Editing a nanobody against a LytR/AlgR family response regulator

The target is a LytR/AlgR family response regulator transcription factor from Alteromonadales, possibly a single domain of it.

Target sequence: MREVELKTITLKGDNKNDEINAAPHHILFIKSSDNYCEITIQEGASTSRKLLRVSLSGLLKQLPEKTIILRCHRSYAVNLQNIQHYSGNAGGLQLSLHTIDIKIPVSRSYVKVIKDALSLIPKSC

Starting nanobody, numbered sequentially along the chain: QVQLVESGGGLVQAGGSLRLSCAASGFLYDAYYFWWYRQAPGKEREWVAAIDLIRGKTWYADSVKGRFTISRDNAKNTVYLQMNSLKPEDTAVYYCNVFEFTKGGTPTTYWGQGTQVTVSA

Predicted structure:
């Protein structure tokens, strides 16, 4: 039997030695642009941003099969635990985050998946 | 394959206390929340309390706030529900639940078999 633990993983870009180490639960969101992903990571009270030259699909394949980081847009993946609120409708959502003042888009094809997943997370009273 | 086993239920008089345990066995790769639910006869299952396995934040249904406390022992892979000031209305089968999200967004959900709590007047 193995306990739940907070493991770091190594995420690699396309170039040799292009890599970062992070605990998946510390990743807040990922934004892809051109040929790279920008990974925003919680580090104590602050955040950092790391770049890897890799597609979003290529980066997400490196995450564990069971992960709270879900793709929500062709260019974004988000940590469900980081979402504070959302607005919108079946045509698309905008996500507000707990720790950073940025809106994350959810495209139409991901609206149901994101809403269903959020319904499983405890709500603040 | 994850298995959850609840224990600690029983018969208690109103005003009494019980401590429920939910022991998890098997591998939990990226489970973020443990939940306690309860179901009284003839009623729908309702959530009672939840704990964030990573950050330790807790949530409670209004009907149990101030009386119930959820906690976790990481070394034992066990979640507890301390139930104080019990009322006959707390009579139910109590279930623990955990889920893990997958890359496709569909969670893998695990439930225990439940433990009976009966609170007599």
């Amino acid at each position: 039997m193995r306990e739940v633990e907070l493991k770091t993983i190594t995420l690699k870009g396309d170039n040799k030695n292009d890599e970062i180490n992070a605990a998946p639960h510390h990743i807040l969101f990922i934004k892809s642009s051109d040929n790279y992903c920008e990974i925003t990571i919680q580090e104590g009270a602050s955040t950092s941003r790391k770049l890897l030259r890799v597609s979003l699909s290529g980066l997400l394949k490196q995450l564990p099969e069971k992960t709270i980081i879900l793709r929500c847009h062709r260019s974004y993946a988000v940590n469900l635990q980081n979402i504070q609120h959302y607005s919108g409708n079946a045509g698309g959502l905008q996500l507000s985050l707990h720790t950073i003042d940025i809106k994350i888009p959810v495209s139409r094809s991901y609206v149901k998946v994101i809403k269903d997943a959020l319904s499983l997370i405890p709500k603040s009273c | 394959q994850v298995q959850l086993v609840e224990s600690g239920g029983g018969l208690v008089q109103a005003g009494g206390s019980l401590r429920l345990s939910c022991a998890a066995s098997g591998f939990l790769y990226d489970a973020y929340y443990f939940w306690w639910y309860r179901q009284a006869p003839g009623k729908e299952r309702e959530w009672v309390a939840a704990i964030d396995l990573i950050r330790g934040k807790t949530w409670y249904a209004d009907s149990v706030k101030g009386r119930f406390t959820i906690s976790r022992d990481n070394a034992k892979n066990t979640v507890y529900l301390q139930m104080n000031s019990l009322k006959p209305e707390d009579t139910a089968v109590y279930y623990c639940n955990v889920f893990e999200f997958t890359k496709g967004g569909t969670p893998t959900t695990y439930w225990g078999q439940g433990t009976q709590v009966t609170v007599s007047a």

Every structure and binding outcome here is a computed prediction, with no experimental measurement behind it.

Say we engineer Tyr33Ile into the binder. In the starting design, our first template, this CDR1 tyrosine rests against the target's Gln81, Ile121 and Pro122. Is the prediction a gain, a loss or no real change in binding?

Result: A predicted loss. The variant cannot be placed reliably on the target. A short, branched side chain probably fails to cover the surface that the flat ring spans.

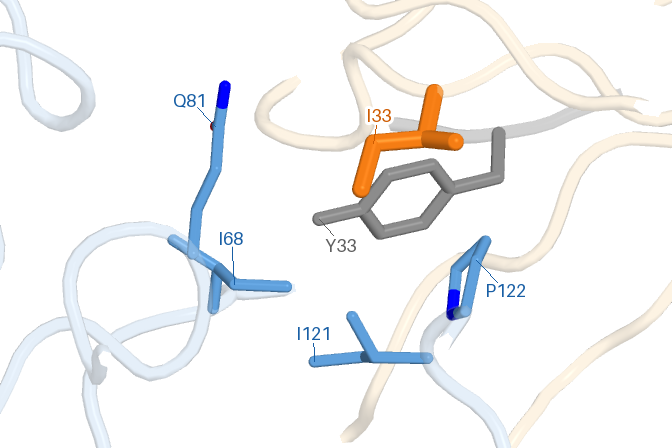
Tyr33Ile near the target's Gln81, Ile121 and Pro122, with the old side chain gray, the new one orange and target residues blue. In every panel, a dashed line is a polar contact in that particular model; some don't hold up in repeat predictions, and the text doesn't count them.

The binder's Pro107, in CDR3, touches the target's Leu120. Would you expect Pro107Ile to destabilise the complex?

Result: No, the complex is likely stabilised, and this variant becomes the template. Ile107 keeps Leu120 and also reaches the target's Asp116 and Ala117, so it probably buries more of that helix. Elsewhere, the binder's Arg55 gains a hydrogen bond to the backbone of the target's His25, while the binder's Tyr32 and Trp35 give up some contacts.

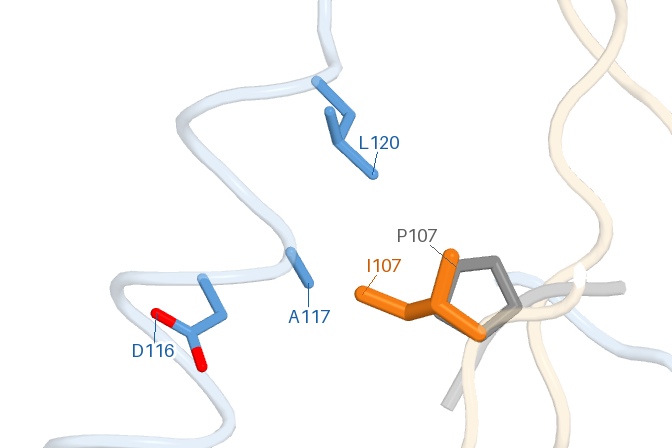
Pro107Ile beside the target's Asp116, Ala117 and Leu120.

In this template, the binder's Tyr33 hydrogen-bonds to the target's Gln81 and still lies against Ile121 and Pro122. Is Tyr33Ser predicted to strengthen or weaken binding?

Result: It is predicted to weaken it greatly, and no dependable binding arrangement emerges. Serine retains a hydroxyl, but presumably holds it too near the backbone to replace tyrosine's, and it offers little surface for packing.

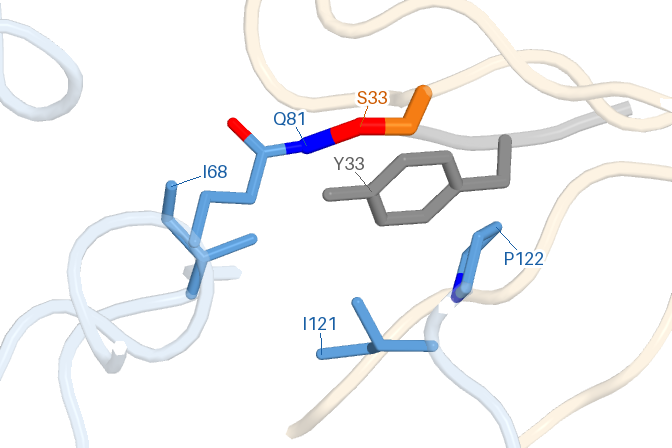
Tyr33Ser near the target's Gln81, Ile121 and Pro122.

The binder's Ile54, in CDR2, nestles against the target's Leu6 and His25 and forms a backbone-to-backbone hydrogen bond with Val4. Does Ile54Phe leave predicted binding unchanged?

Result: No, predicted binding goes down. Phe54 still touches Leu6 and His25, but the bond to Val4 disappears, as does the one from the binder's Arg55 to His25. The larger ring may push CDR2 out of position.

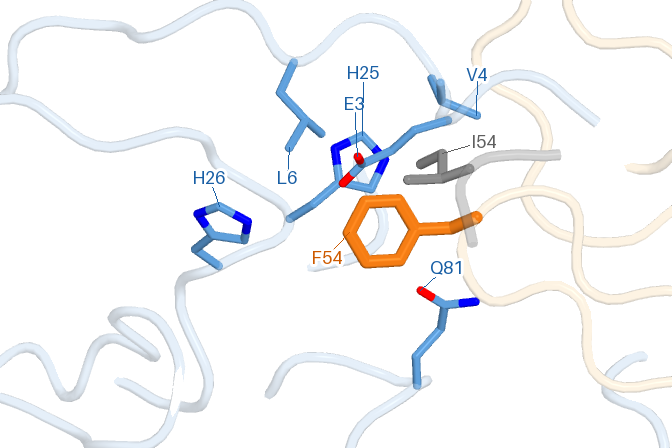
Ile54Phe with the target's Val4, Leu6 and His25.

The binder's Trp59, in CDR2, lies against the target's Pro122 and Ser124 and hydrogen-bonds to the Ser124 backbone. Say we introduce Trp59Leu: gain, loss or no real change?

Result: A large predicted loss, with the binder's position left uncertain. Leucine is hydrophobic, but it lacks both the broad ring and the NH donor that seem to hold this C-terminal stretch of the target.

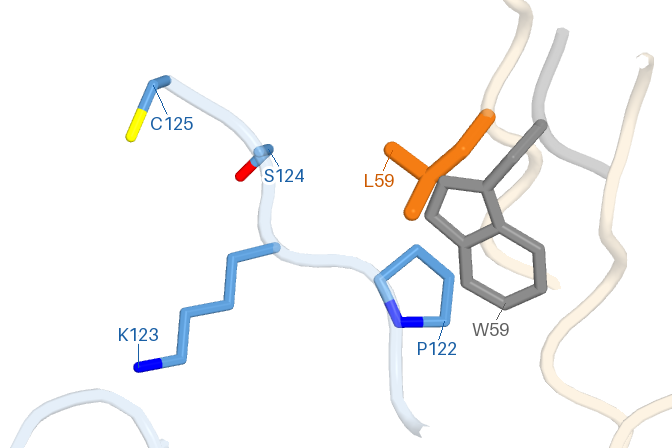
Trp59Leu beside the target's Pro122, Lys123 and Ser124.

The binder's Arg55, also in CDR2, hydrogen-bonds to the target's Gln81 and the backbone of His25. Would you expect Arg55Leu to destabilise the complex?

Result: Yes, the complex is likely destabilised. Leu55 makes no lasting contact with the target. The site appears to need a long side chain that donates hydrogen bonds, and leucine has no such group.

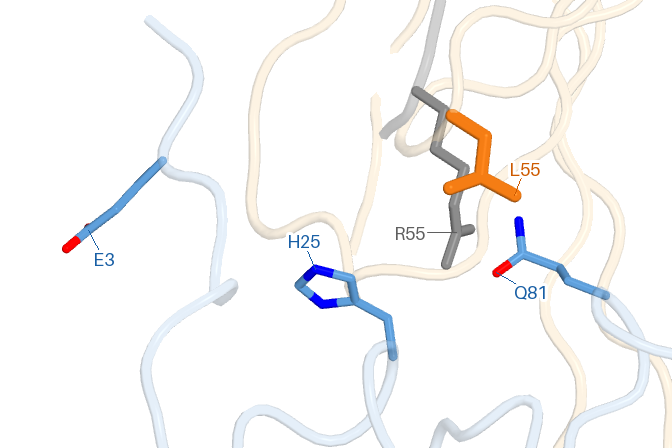
Arg55Leu near the target's Glu3, His25 and Gln81.

Consider again the binder's Trp59, which contacts the target's Pro122 and Ser124. Is Trp59Ile predicted to strengthen or weaken binding?

Result: It is predicted to weaken it sharply. As with leucine, the complex has no trustworthy structure. Moving the branch point does not help, which suggests that both replacements lack tryptophan's size, flatness or hydrogen bonding.

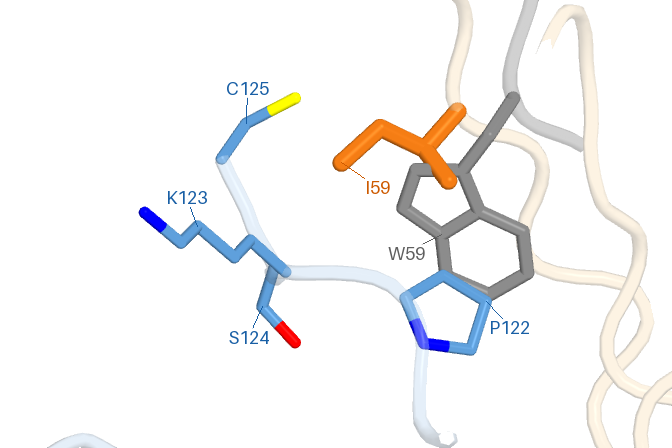
Trp59Ile beside the target's Pro122, Lys123 and Ser124.

The binder's Tyr33 bonds to the target's Gln81 and covers Ile121 and Pro122. Does Tyr33His leave predicted binding unchanged?

Result: No, predicted binding falls steeply, and the variant finds no convincing fit. Histidine is aromatic and can form hydrogen bonds, but it is shorter and more polar. Together with isoleucine and serine, it suggests that the site needs tyrosine's combination of reach, ring surface and hydroxyl.

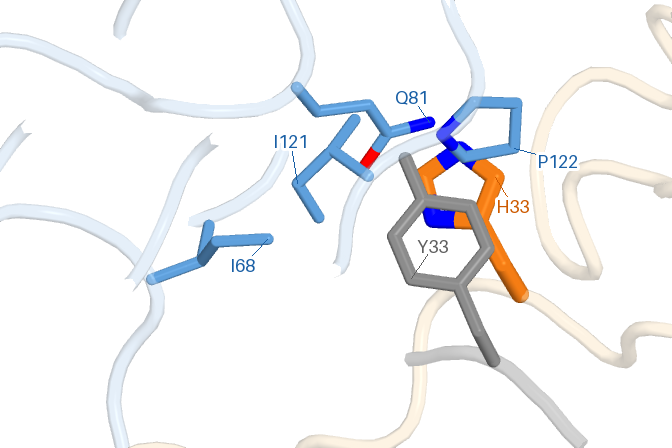
Tyr33His near the target's Gln81, Ile121 and Pro122.

Say we make Arg55Glu, reversing the charge of the binder residue that bonds to the target's His25 and Gln81. Gain, loss or no real change?

Result: A predicted loss. Glu55 only grazes the target's His25 and His26, and both hydrogen bonds are gone. A carboxylate cannot donate to a backbone carbonyl. Since neutral leucine also fares worse, the missing donor explains the pair more simply than charge repulsion does.

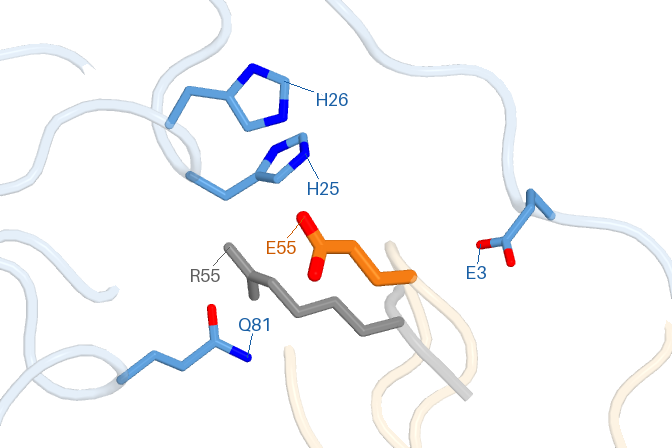
Arg55Glu near the target's His25, His26 and Gln81.

The binder's Gly56, in CDR2, has no regular contact with the target. Would you expect Gly56Lys to destabilise the complex?

Result: Yes, the complex is likely much less stable. Lys56 finds no partner either, but its surroundings shift. The binder's Tyr33 loses its hydrogen bond to the target's Gln81, and Arg55 trades the backbone of His25 for that of Gln81. Added contacts from the binder's Trp59 and Phe101 do not compensate. Glycine may permit a turn that lysine strains.

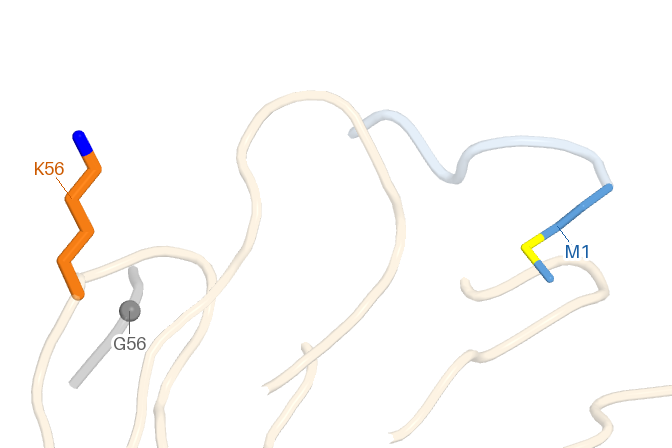
Gly56Lys with the target's Met1.

The binder's Glu100, in CDR3, lies along the target's Lys66 and forms a salt bridge with it. Is Glu100Thr predicted to strengthen or weaken binding?

Result: Neither; predicted binding stays about the same, and the template keeps Glu100. Thr100 still touches Lys66, without the salt bridge. That charge pair may contribute little, as is common when water competes for both partners.

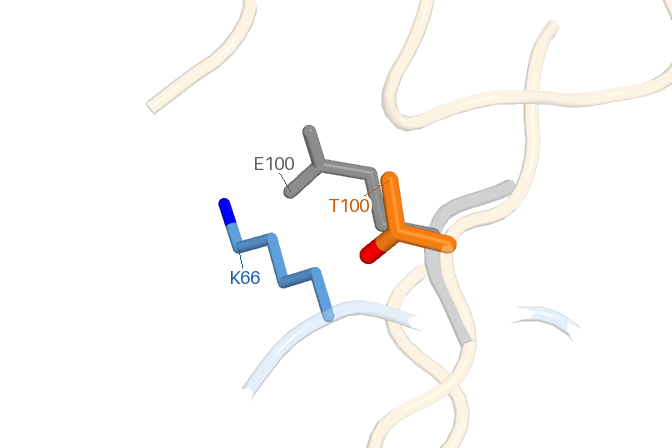
Glu100Thr beside the target's Lys66.

The binder's Phe99, in CDR3, sits against the target's Leu120. Does Phe99Met leave predicted binding unchanged?

Result: No, predicted binding drops a long way, and no reliable placement is found. The modest contact alone does not explain so large an effect. The rigid ring may also support neighbouring binder residues in a way that flexible methionine cannot.

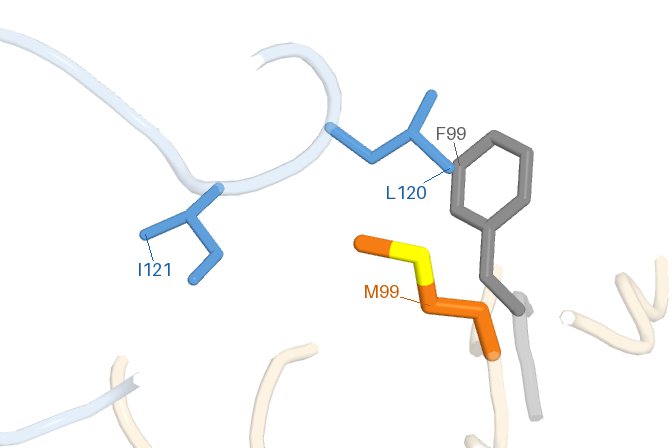
Phe99Met near the target's Leu120 and Ile121.

The binder's Asp52, in CDR2, hydrogen-bonds to the target's Gln81. Say we engineer in Asp52Trp: gain, loss or no real change?

Result: A large predicted loss. Trp52 still bonds to Gln81 and now presses against it too. However, the binder's Arg55 loses its bond to the target's His25, and the binder's Tyr32 loses touch with the target's Ile68. The bulky ring probably disturbs its neighbours more than its own contacts repay.

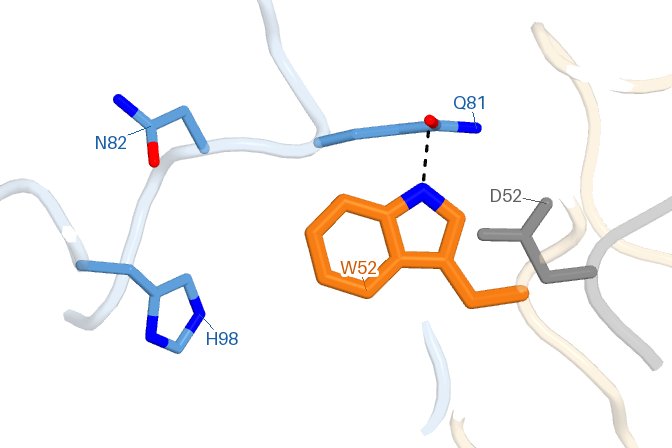
Asp52Trp with the target's Gln81, Asn82 and His98.

The binder's Phe101, in CDR3, meets the target's Leu80, Ala117 and Leu120, and its backbone hydrogen-bonds to that of Thr67. Would you expect Phe101Ile to destabilise the complex?

Result: No, the complex is likely stabilised, and this becomes the template, now carrying Pro107Ile + Phe101Ile. Ile101 keeps the Thr67 bond and the Ala117 contact, exchanging Leu80 and Leu120 for the target's strand residue Leu70. The compact side chain may fit this hydrophobic patch more comfortably, though the contacts alone do not establish why.

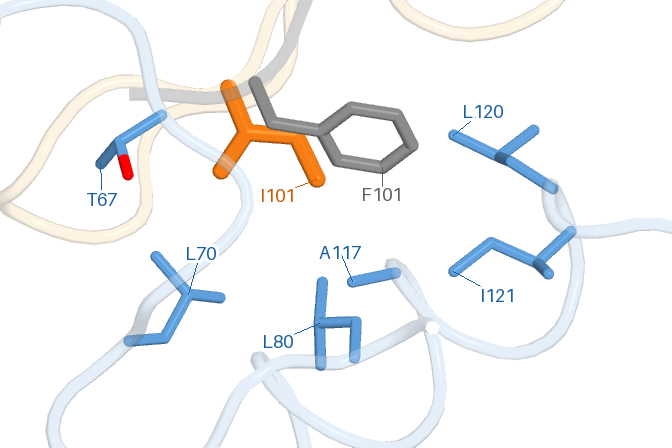
Phe101Ile among the target's Thr67, Leu70, Leu80, Ala117 and Leu120.

The binder's Lys103, in CDR3, hydrogen-bonds to the backbone of the target's Leu60, Lys61 and Leu63, at the end of a helix. It also lies along the following loop, pairing backbone to backbone with Glu65. Is Lys103Glu predicted to strengthen or weaken binding?

Result: It is predicted to weaken it severely, leaving no credible bound structure. Carbonyl oxygens at a helix's C-terminal end attract a positive donor. Glutamate probably meets repulsion there instead.

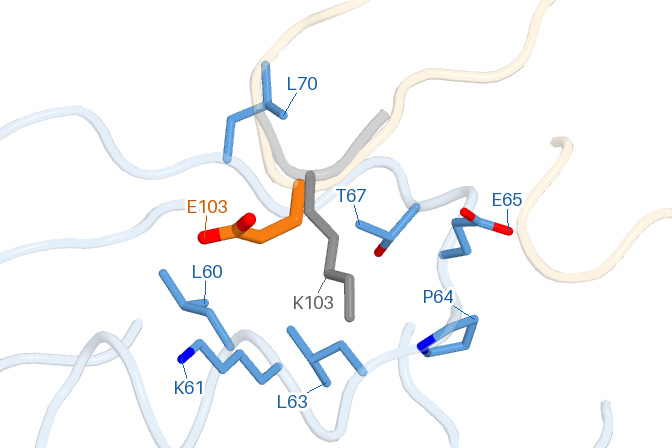
Lys103Glu near the target's Leu60, Lys61, Leu63 and Glu65.

The binder's Thr109, in CDR3, does not consistently reach the target. Does Thr109Gln leave predicted binding unchanged?

Result: No, predicted binding goes up, and the edit joins Pro107Ile + Phe101Ile in the template. Gln109 rests against the target's Leu120. Its extra length probably lets it cover part of the leucine while its amide remains in water.

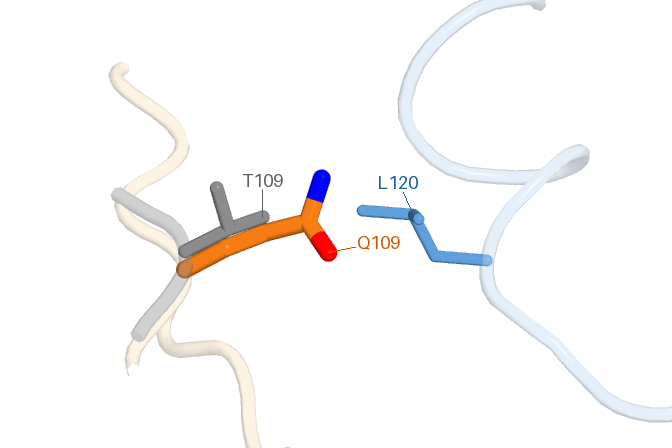
Thr109Gln beside the target's Leu120.

The binder's Gly105, in CDR3, just brushes the target's Leu70 and Val113. Say we add Gly105Leu: gain, loss or no real change?

Result: A large predicted loss. Leu105 does settle against the target's Leu70, Tyr110 and Val113, so the new contacts do not account for the outcome. The loop may need glycine's flexibility, or may have to distort to fit a side chain here.

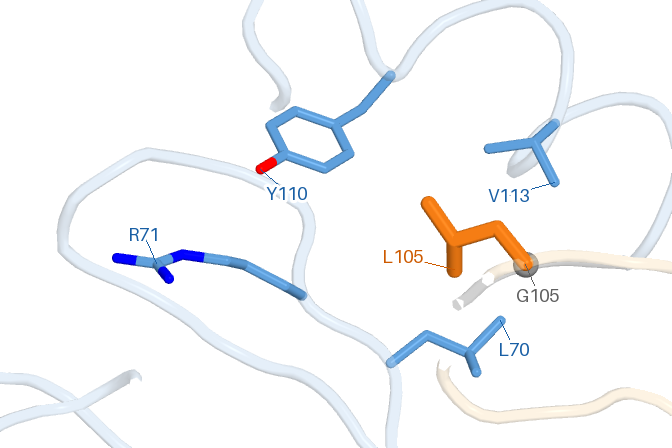
Gly105Leu near the target's Leu70, Tyr110 and Val113.

The binder's Lys103 still bonds to the backbone of the target's Leu60, Lys61, Leu63 and Glu65. Would you expect Lys103Arg to destabilise the complex?

Result: No, stability likely stays about the same, and the template keeps lysine. Arg103 retains the bonds to Leu63 and Glu65 and touches Lys61, but drops the bonds to Leu60 and Lys61. Set beside glutamate, this suggests that a long, positive donor matters more than the exact bonding pattern.

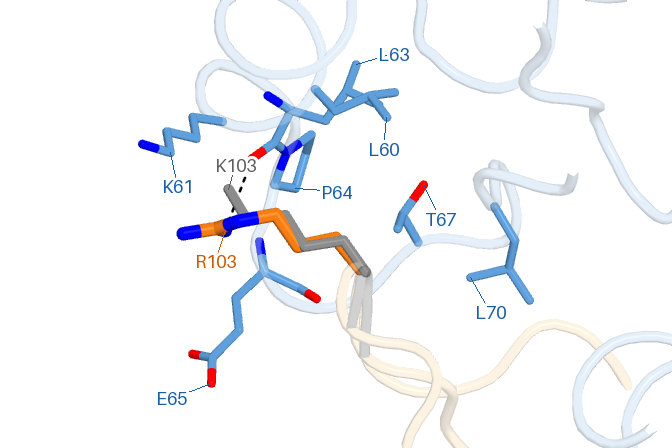
Lys103Arg near the target's Leu60, Lys61, Leu63 and Glu65.

The best design overall carries Phe101Ile + Pro107Ile + Thr109Gln, all in CDR3. It is predicted to bind far better than the starting nanobody, with moderate confidence in the modelled interface.

Final sequence: QVQLVESGGGLVQAGGSLRLSCAASGFLYDAYYFWWYRQAPGKEREWVAAIDLIRGKTWYADSVKGRFTISRDNAKNTVYLQMNSLKPEDTAVYYCNVFEITKGGTITQYWGQGTQVTVSA

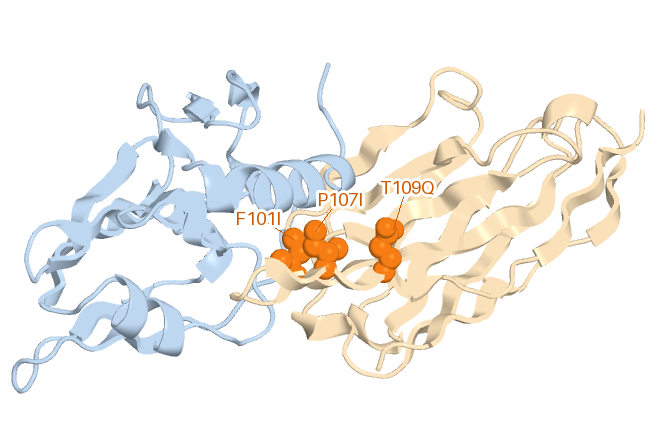
The whole final complex, with the target pale blue, the binder pale orange and side chains that differ from the start as orange spheres.

What does this target want from a binder? The predictions favor well-fitted packing around its Leu70, Ala117 and Leu120, supplied by isoleucines at binder positions 101 and 107, glutamine at 109 and the ring of Phe99. They favor large aromatics, the binder's Tyr33 and Trp59, over the target's Pro122 and its neighbours. Around the target's His25 and Gln81, they favor the binder's compact Asp52 and Ile54 and the long donor Arg55. Binder position 103 suits lysine or arginine, facing the target's backbone from Leu60 to Leu63, while the salt bridge from position 100 appears dispensable.

The predictions argue against replacing the binder's rings at 33, 59 and 99 with smaller or more flexible side chains, adding bulk at 52 or 54, and removing the positive donor at 55 or 103. They also favor keeping the binder's Gly56 and Gly105, even where a larger side chain would touch more of the target.